The target was peptidyl-tRNA hydrolase from Tremellomycetes.

Target sequence: MSSSNTNSDAGTTVVEPEAGREPPRSTGLVMQIIIRRDLLTVHKWPIGPLLAQSAHASTAVLHKYRDHPDVRRYLEGEDGRGWEGMRKVVLEVPDETSLRSIVRKIDEMNNPIPYHLWIEQPENIPTALALIPNKRPKKLKKILDEHCKLFN

Starting minibinder sequence: GVDLEKLDPNKGAYRLFPYVQVLRDALRATGSPAAAVATAEALGAPSVEEMLAYVEEQMKAAAEVEEEDDEEASRRANLLYMKQQYERYV

In silico complex, binder last:
Amino acid sequence: MSSSNTNSDAGTTVVEPEAGREPPRSTGLVMQIIIRRDLLTVHKWPIGPLLAQSAHASTAVLHKYRDHPDVRRYLEGEDGRGWEGMRKVVLEVPDETSLRSIVRKIDEMNNPIPYHLWIEQPENIPTALALIPNKRPKKLKKILDEHCKLFN
Amino acid sequence: GVDLEKLDPNKGAYRLFPYVQVLRDALRATGSPAAAVATAEALGAPSVEEMLAYVEEQMKAAAEVEEEDDEEASRRANLLYMKQQYERYV
Repeated sequence: MSSSNTNSDAGTTVVEPEAGREPPRSTGLVMQIIIRRDLLTVHKWPIGPLLAQSAHASTAVLHKYRDHPDVRRYLEGEDGRGWEGMRKVVLEVPDETSLRSIVRKIDEMNNPIPYHLWIEQPENIPTALALIPNKRPKKLKKILDEHCKLFN
Repeated sequence: GVDLEKLDPNKGAYRLFPYVQVLRDALRATGSPAAAVATAEALGAPSVEEMLAYVEEQMKAAAEVEEEDDEEASRRANLLYMKQQYERYV
């Protein structure tokens, strides 16, 4: 099933659903991005630089693992436009120690999910952890549910 | 520092993932697949042929699993990725 429908009514900005048109098909793949809460609350980082950490980690992990089947499906799908249906969730942990603990727990999984831990310069500190797109296998779900919460 | 403890084959093919990273980093440093393999082996890594054979063995085992939940799907995707990466060095 195609993940997108490019029905040619291109001049219309508000469109009634057409017969046979489907919304972009979800791959079931989600990226988790984990941010340190203390960057905001202790180190008083402005919102812009904090948001950039998420973008850094996400961009890096997608580029680093661009040949991985799940990354290909997330970004390209069947028609090169899989990224139009991309989903990400941003989670938080309290501090650097907690972030590194998540990395260790992922590494200890029998089937670890590839990830990238972003090290921000010039401070030389980890700020964000991004996993490649995945279907949140039960072991990963357990790790994240036990140690993280949504970044609000 | 390379963490080769993650290459323990007794933990299954999934513990071979860091070796793909060692090879990739060495390739970036040397510009040569052969030099990258030599670098990784000098650090104590198993041969690429050994790792590829192990990944292929794990793929055969995975093919015998009758149902594919999200964990199995993730495992199959990772195995395919590792096979493709190791093949670049053979």

All structures and outcomes described here were computed predictions, untested by experiment.

## Variant 1: Gln21→Gly

Gln21, in the binder's first helix, rested against target Lys64. With glycine in its place, the variant came out far behind the parent in the prediction and could not be placed reliably on the target. Glycine both removes the side chain and tends to loosen a helix, and either effect could have been responsible.

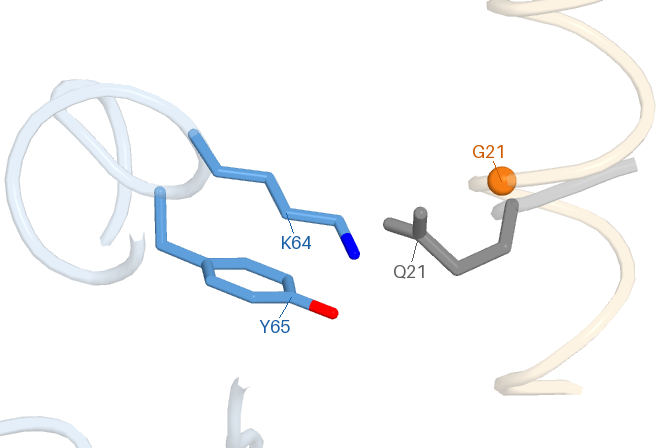
Gln21→Gly laid onto the parent's pose, with the old residue in gray, the new one in orange and target Lys64 and Tyr65 in blue. These views use one predicted model apiece and draw its polar contacts as dashes; the text counts only contacts that most of the models share.

## Variant 2: Ala77→Met

Ala77, in the binder's fourth helix, only grazed target His68, Pro69 and Asp70. Methionine here made predicted affinity much lower, and no convincing binding arrangement emerged. The long side chain probably needed more room than this spot offered.

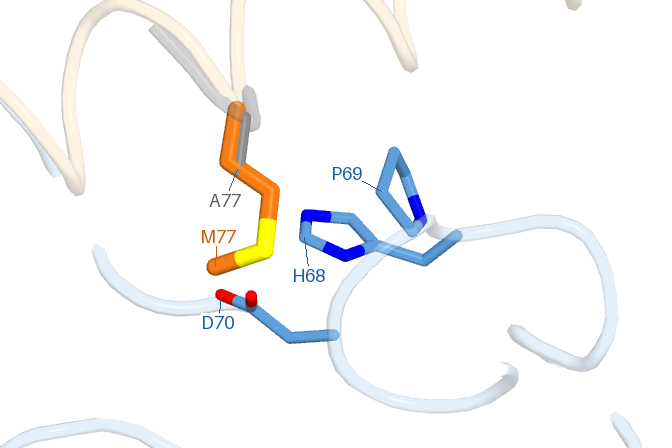
Ala77→Met laid onto the parent's pose, beside target His68, Pro69 and Asp70.

## Variant 3: Glu71→Val

Valine replaced Glu71, a fourth-helix residue that lay against target Pro137. The result was a far poorer predicted binder, with no dependable pose. Target Lys138 and Lys139 were nearby, so the loss of a negative charge beside this basic stretch may have mattered.

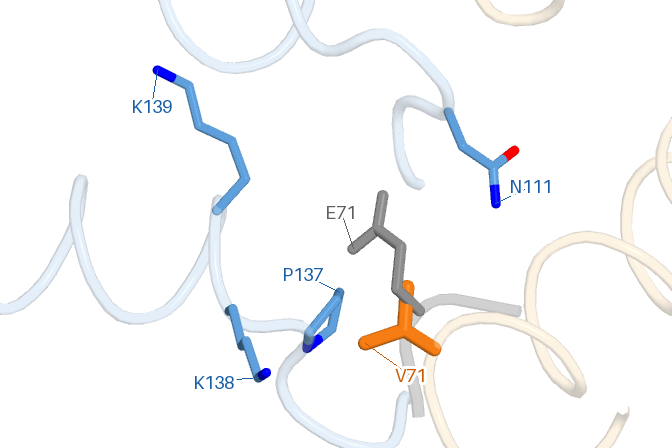
Glu71→Val with target Asn111, Pro137, Lys138 and Lys139.

## Variant 4: Asn78→Arg

Asn78, in the fourth helix, hydrogen-bonded to target His68 and Asn111 and to the backbone of Pro112. Mutating it to arginine put the variant far behind in the prediction and left its placement uncertain. A compact amide can both donate and accept hydrogen bonds, which the long, charged arginine probably could not reproduce.

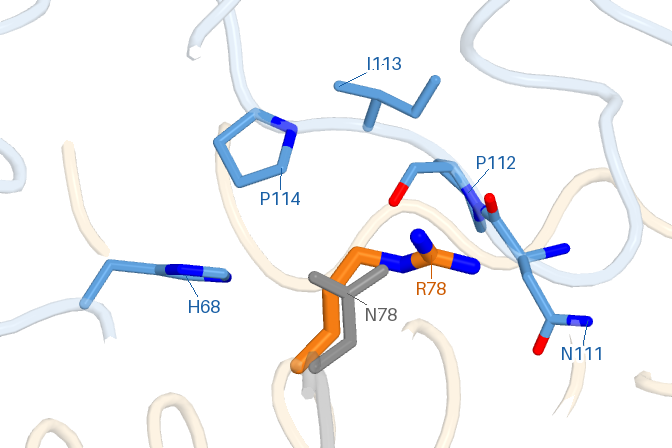
Asn78→Arg with target His68 and Asn111 through Pro114.

## Variant 5: Lys11→Leu

Lys11, in the binder loop preceding the first helix, had no consistent contact with the target. Predicted affinity was lower with leucine, and the complex had no well-defined arrangement. The contacts did not explain this result.

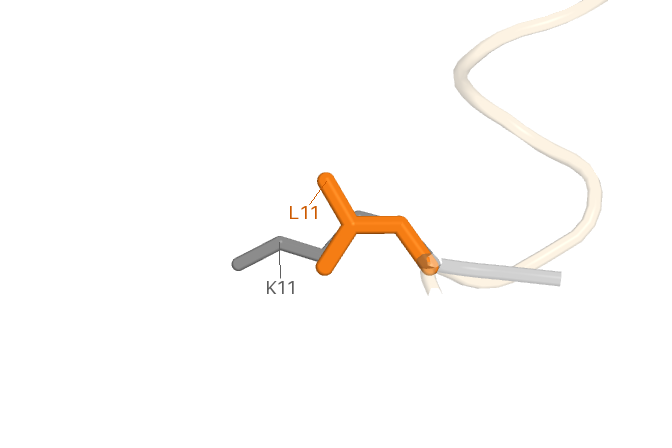
Lys11→Leu laid onto the parent's pose, with no target residue near enough to be drawn.

## Variant 6: Glu71→Asn and Arg75→Thr

Both mutations fell in the fourth helix, where Glu71 touched target Pro137 and Arg75 leaned on target Asn111. Together they gave a much poorer predicted binder that lacked a reliable pose. The shorter, neutral side chains may have lost reach or charge complementarity, but their effects could not be separated. The starting design remained the parent.

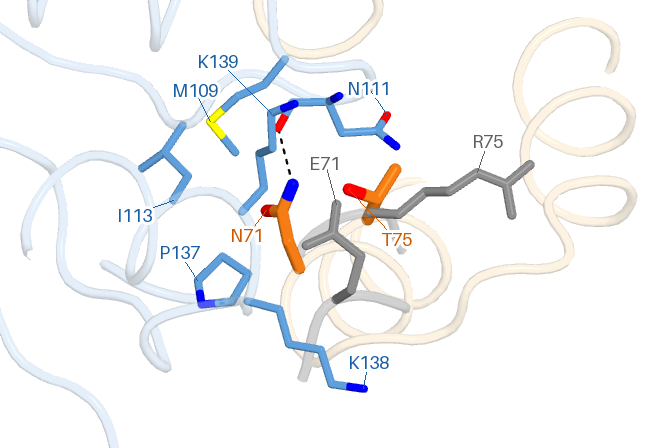
Glu71→Asn and Arg75→Thr with target Met109, Asn111, Ile113 and Pro137 through Lys139.

## Variant 7: Ala77→Asn

Ala77, with its light touch on target His68, Pro69 and Asp70, was changed to asparagine. This variant came out ahead in the prediction and became the parent. Asn77 settled against Pro69 and Asp70 and hydrogen-bonded to Asp70, while binder Arg15 lost its hydrogen bond to the backbone of target Asp107. A small amide apparently reached the acidic residue without the crowding suspected for methionine.

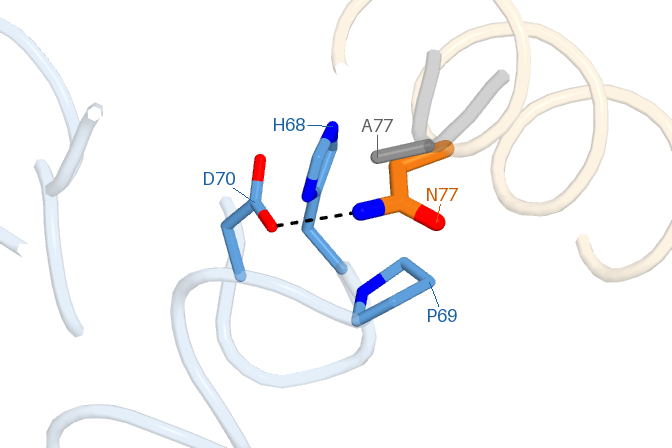
Ala77→Asn with target His68, Pro69 and Asp70.

## Variant 8: Tyr81→Ala

Tyr81, a turn further along the fourth helix, lay across target Tyr65, Asp67 and His68. Cutting it back to alanine made predicted affinity far lower. The binder no longer had a trustworthy position on the target, suggesting that the broad aromatic surface had served as an anchor.

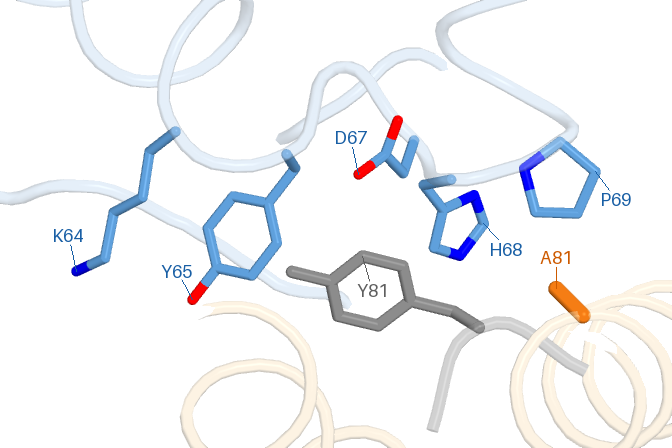
Tyr81→Ala with target Lys64, Tyr65, Asp67, His68 and Pro69.

## Variant 9: Lys11→Arg and Arg15→Glu

In the parent, loop residue Lys11 just brushed target Asn110, and Arg15 in the first helix made no lasting contact. The double mutant was a better predicted binder, and both mutations were carried forward. Arg11 hydrogen-bonded to the backbone of target Asp107 and Met109 and lay along Asn110, whereas Glu15 found no steady partner. A guanidinium group suits the exposed carbonyls at the end of a target helix, making Arg11 a plausible contributor, although neither mutation was tested alone.

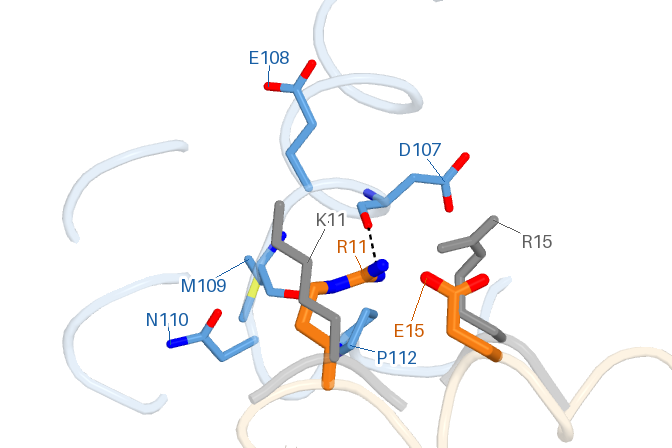
Lys11→Arg and Arg15→Glu with target Asp107 through Asn110 and Pro112.

## Variant 10: Asp70→Ala

The binder's own Asp70, early in the fourth helix, sat against target Lys135. With alanine there, the variant came out behind in the prediction. Ala70 still touched Lys135, so the likely cost was the lost attraction between carboxylate and lysine.

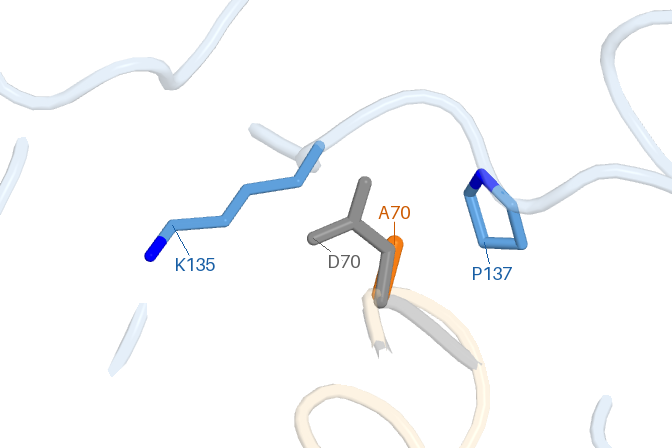
Binder Asp70→Ala with target Lys135 and Pro137.

## Variant 11: Tyr81→His

Histidine took the place of the binder tyrosine that covered target Tyr65, Asp67 and His68. Predicted affinity was much lower. His81 touched the same residues, so the contact partners alone did not account for the drop. Taken with the alanine result, it suggested that a smaller, more polar ring could not match tyrosine's packing.

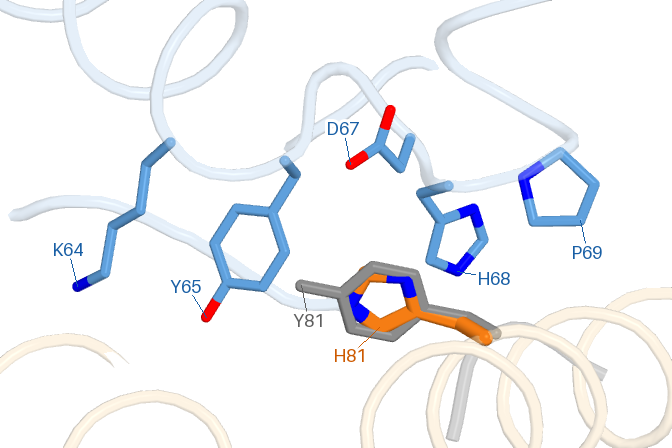
Tyr81→His with target Lys64, Tyr65, Asp67, His68 and Pro69.

## Variant 12: Glu71→His

Binder Glu71, still resting on target Pro137, was mutated to histidine. The prediction placed this variant far behind the parent. His71 contacted target Asn110 instead of Pro137. Like valine and asparagine before it, histidine removed the negative charge near target Lys138 and Lys139, which strengthened the inference that this position preferred an acid.

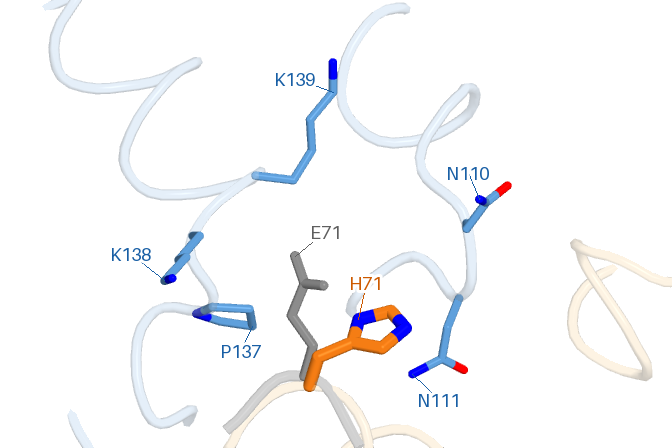
Glu71→His with target Asn110, Asn111 and Pro137 through Lys139.

## Variant 13: Arg11→Ala

Binder Arg11 hydrogen-bonded to the backbone of target Asp107 and Met109 and touched Asn110. Shortening it to alanine gave a poorer predicted binder. Ala11 kept no steady hold on the target. Since Glu15 was unchanged, this supported a contribution from the arginine side chain itself.

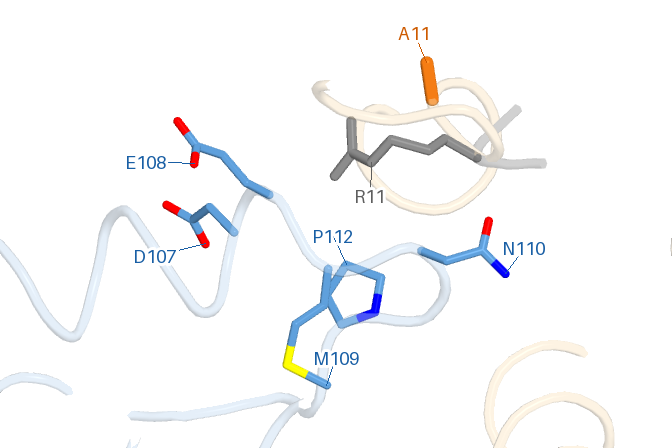
Arg11→Ala with target Asp107 through Asn110 and Pro112.

## Variant 14: Arg24→Ala and Asn77→Ala

Arg24, in the first helix, hydrogen-bonded to the backbone of target Lys64 but sat near the like charge of target Arg66. Asn77 lay against target Pro69 and Asp70, hydrogen-bonding to the latter. With both changed to alanine, predicted affinity was lower.

Ala24 had no regular contact and Ala77 retained only Pro69, while binder Tyr14 gained contact with target Asn110 and Asn111, including a hydrogen bond to Asn111. These gains and any relief of repulsion apparently did not offset the lost interactions, though the cost could not be assigned to either mutation.

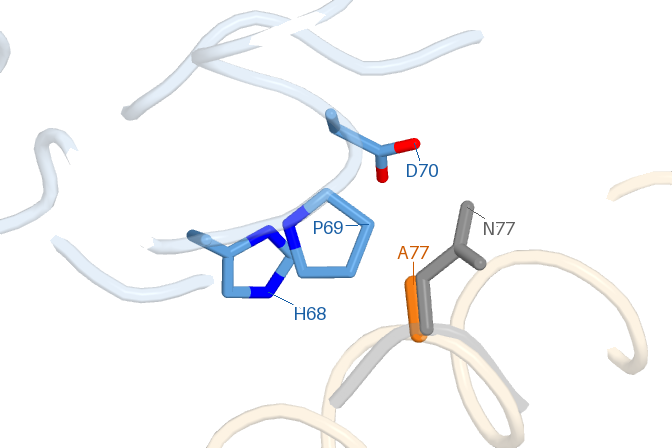
Asn77→Ala with target His68, Pro69 and Asp70.

## Variant 15: Arg11→Glu

This mutation reversed the charge of the loop arginine that engaged target Asp107, Met109 and Asn110. The variant was a far poorer predicted binder. Glu11 touched and hydrogen-bonded to Asn110, but the backbone bonds were gone. A carboxylate cannot donate hydrogen bonds to carbonyls, and it may also have been repelled by target Asp107 and Glu108.

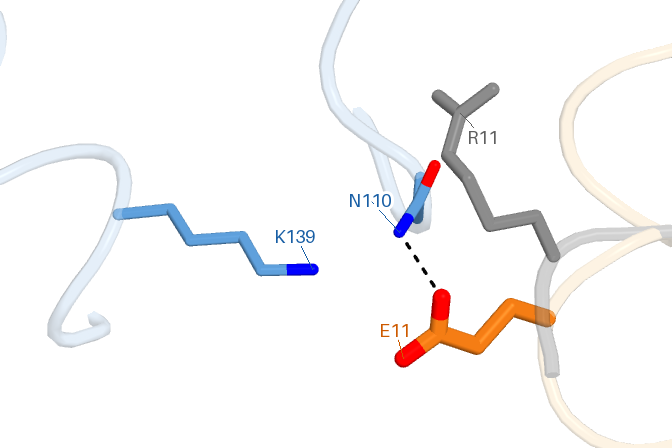
Arg11→Glu with the parent laid onto the new pose, beside target Asn110 and Lys139.

## Variant 16: Arg11→His

Histidine replaced the same arginine, which reached the backbone of target Asp107 and Met109 and rested on Asn110. It came out behind in the prediction. His11 hydrogen-bonded to the backbone of target Met109 and Asn110 and lay against Asn110 and Pro112, but the bond to Asp107 was lost. Arginine's length and positive charge probably suited this helix end better.

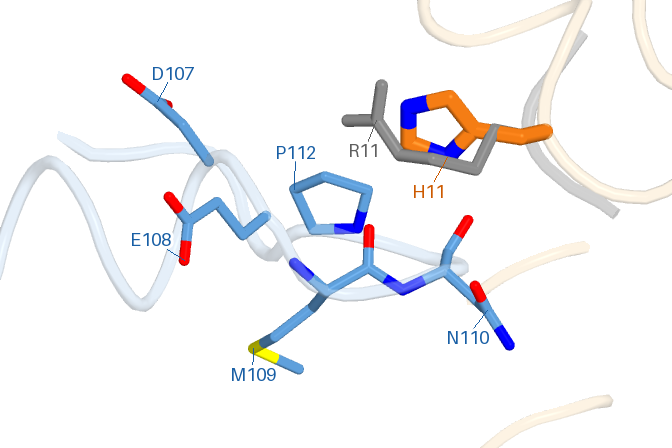
Arg11→His with target Asp107 through Asn110 and Pro112.

## Variant 17: Asn77→Tyr

Binder Asn77, which fitted against target Pro69 and Asp70 and hydrogen-bonded to that aspartate, became tyrosine. Predicted affinity was far lower, and no credible pose remained. As with methionine, a bulky side chain seemed too large for the space.

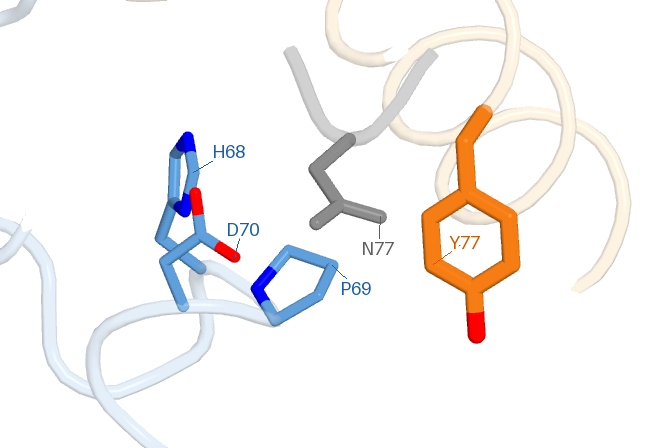
Asn77→Tyr with target His68, Pro69 and Asp70.

## Variant 18: Tyr14→Ser

Tyr14, in the binder's first helix, touched target Pro112. Predicted affinity was higher with serine, and the mutation was kept. Ser14 maintained the Pro112 contact, and binder Arg11 gained a hydrogen bond to the backbone of target Glu108. Removing the large ring may have let the arginine sit more favorably against the target helix.

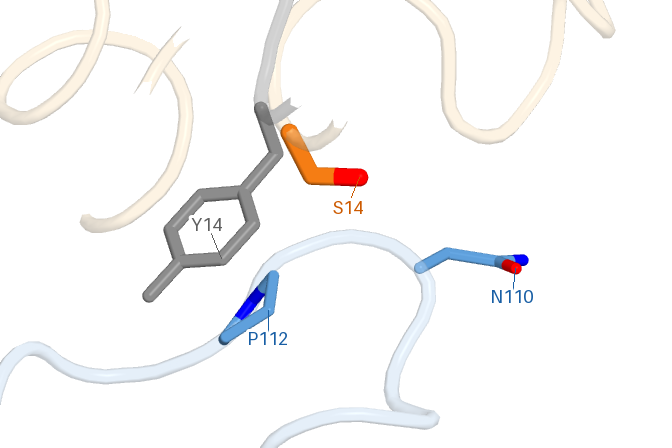
Tyr14→Ser with target Asn110 and Pro112.

## The final design

Variant 18 was the best overall. It carried Lys11→Arg, Tyr14→Ser, Arg15→Glu and Ala77→Asn, and came out far ahead of the starting design in the prediction, with a confidently modelled interface.

Final sequence: GVDLEKLDPNRGASELFPYVQVLRDALRATGSPAAAVATAEALGAPSVEEMLAYVEEQMKAAAEVEEEDDEEASRRNNLLYMKQQYERYV

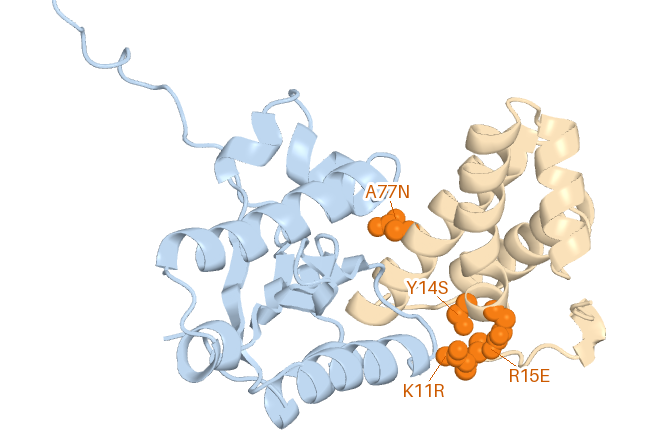
The whole final complex, with the target in pale blue, the binder in pale orange and side chains that differ from the start as orange spheres.

## What the predictions favored

The binder's fourth helix carried much of the interface. The predictions favored a large aromatic ring, Tyr81, over target Tyr65, Asp67 and His68, with compact amides nearby: Asn77 bonding to target Asp70, and Asn78 to target His68 and the Pro112 backbone. They also favored acidic residues at binder positions 70 and 71, facing the target's lysine-rich stretch from Lys135 to Lys139.

Outside that helix, arginine was the preferred residue at binder position 11, where it donated hydrogen bonds to the backbone of target Asp107 through Met109, and a small serine was preferred to tyrosine at position 14. Binder Phe17, Arg24, Arg75 and Leu80 also contacted the target, but none was mutated alone, so their requirements remained open.

The changes to avoid, by these predictions, were bulky side chains at binder positions 77 and 78, smaller ones at 81, loss of negative charge at 70 or 71, an acid at 11 and glycine at 21.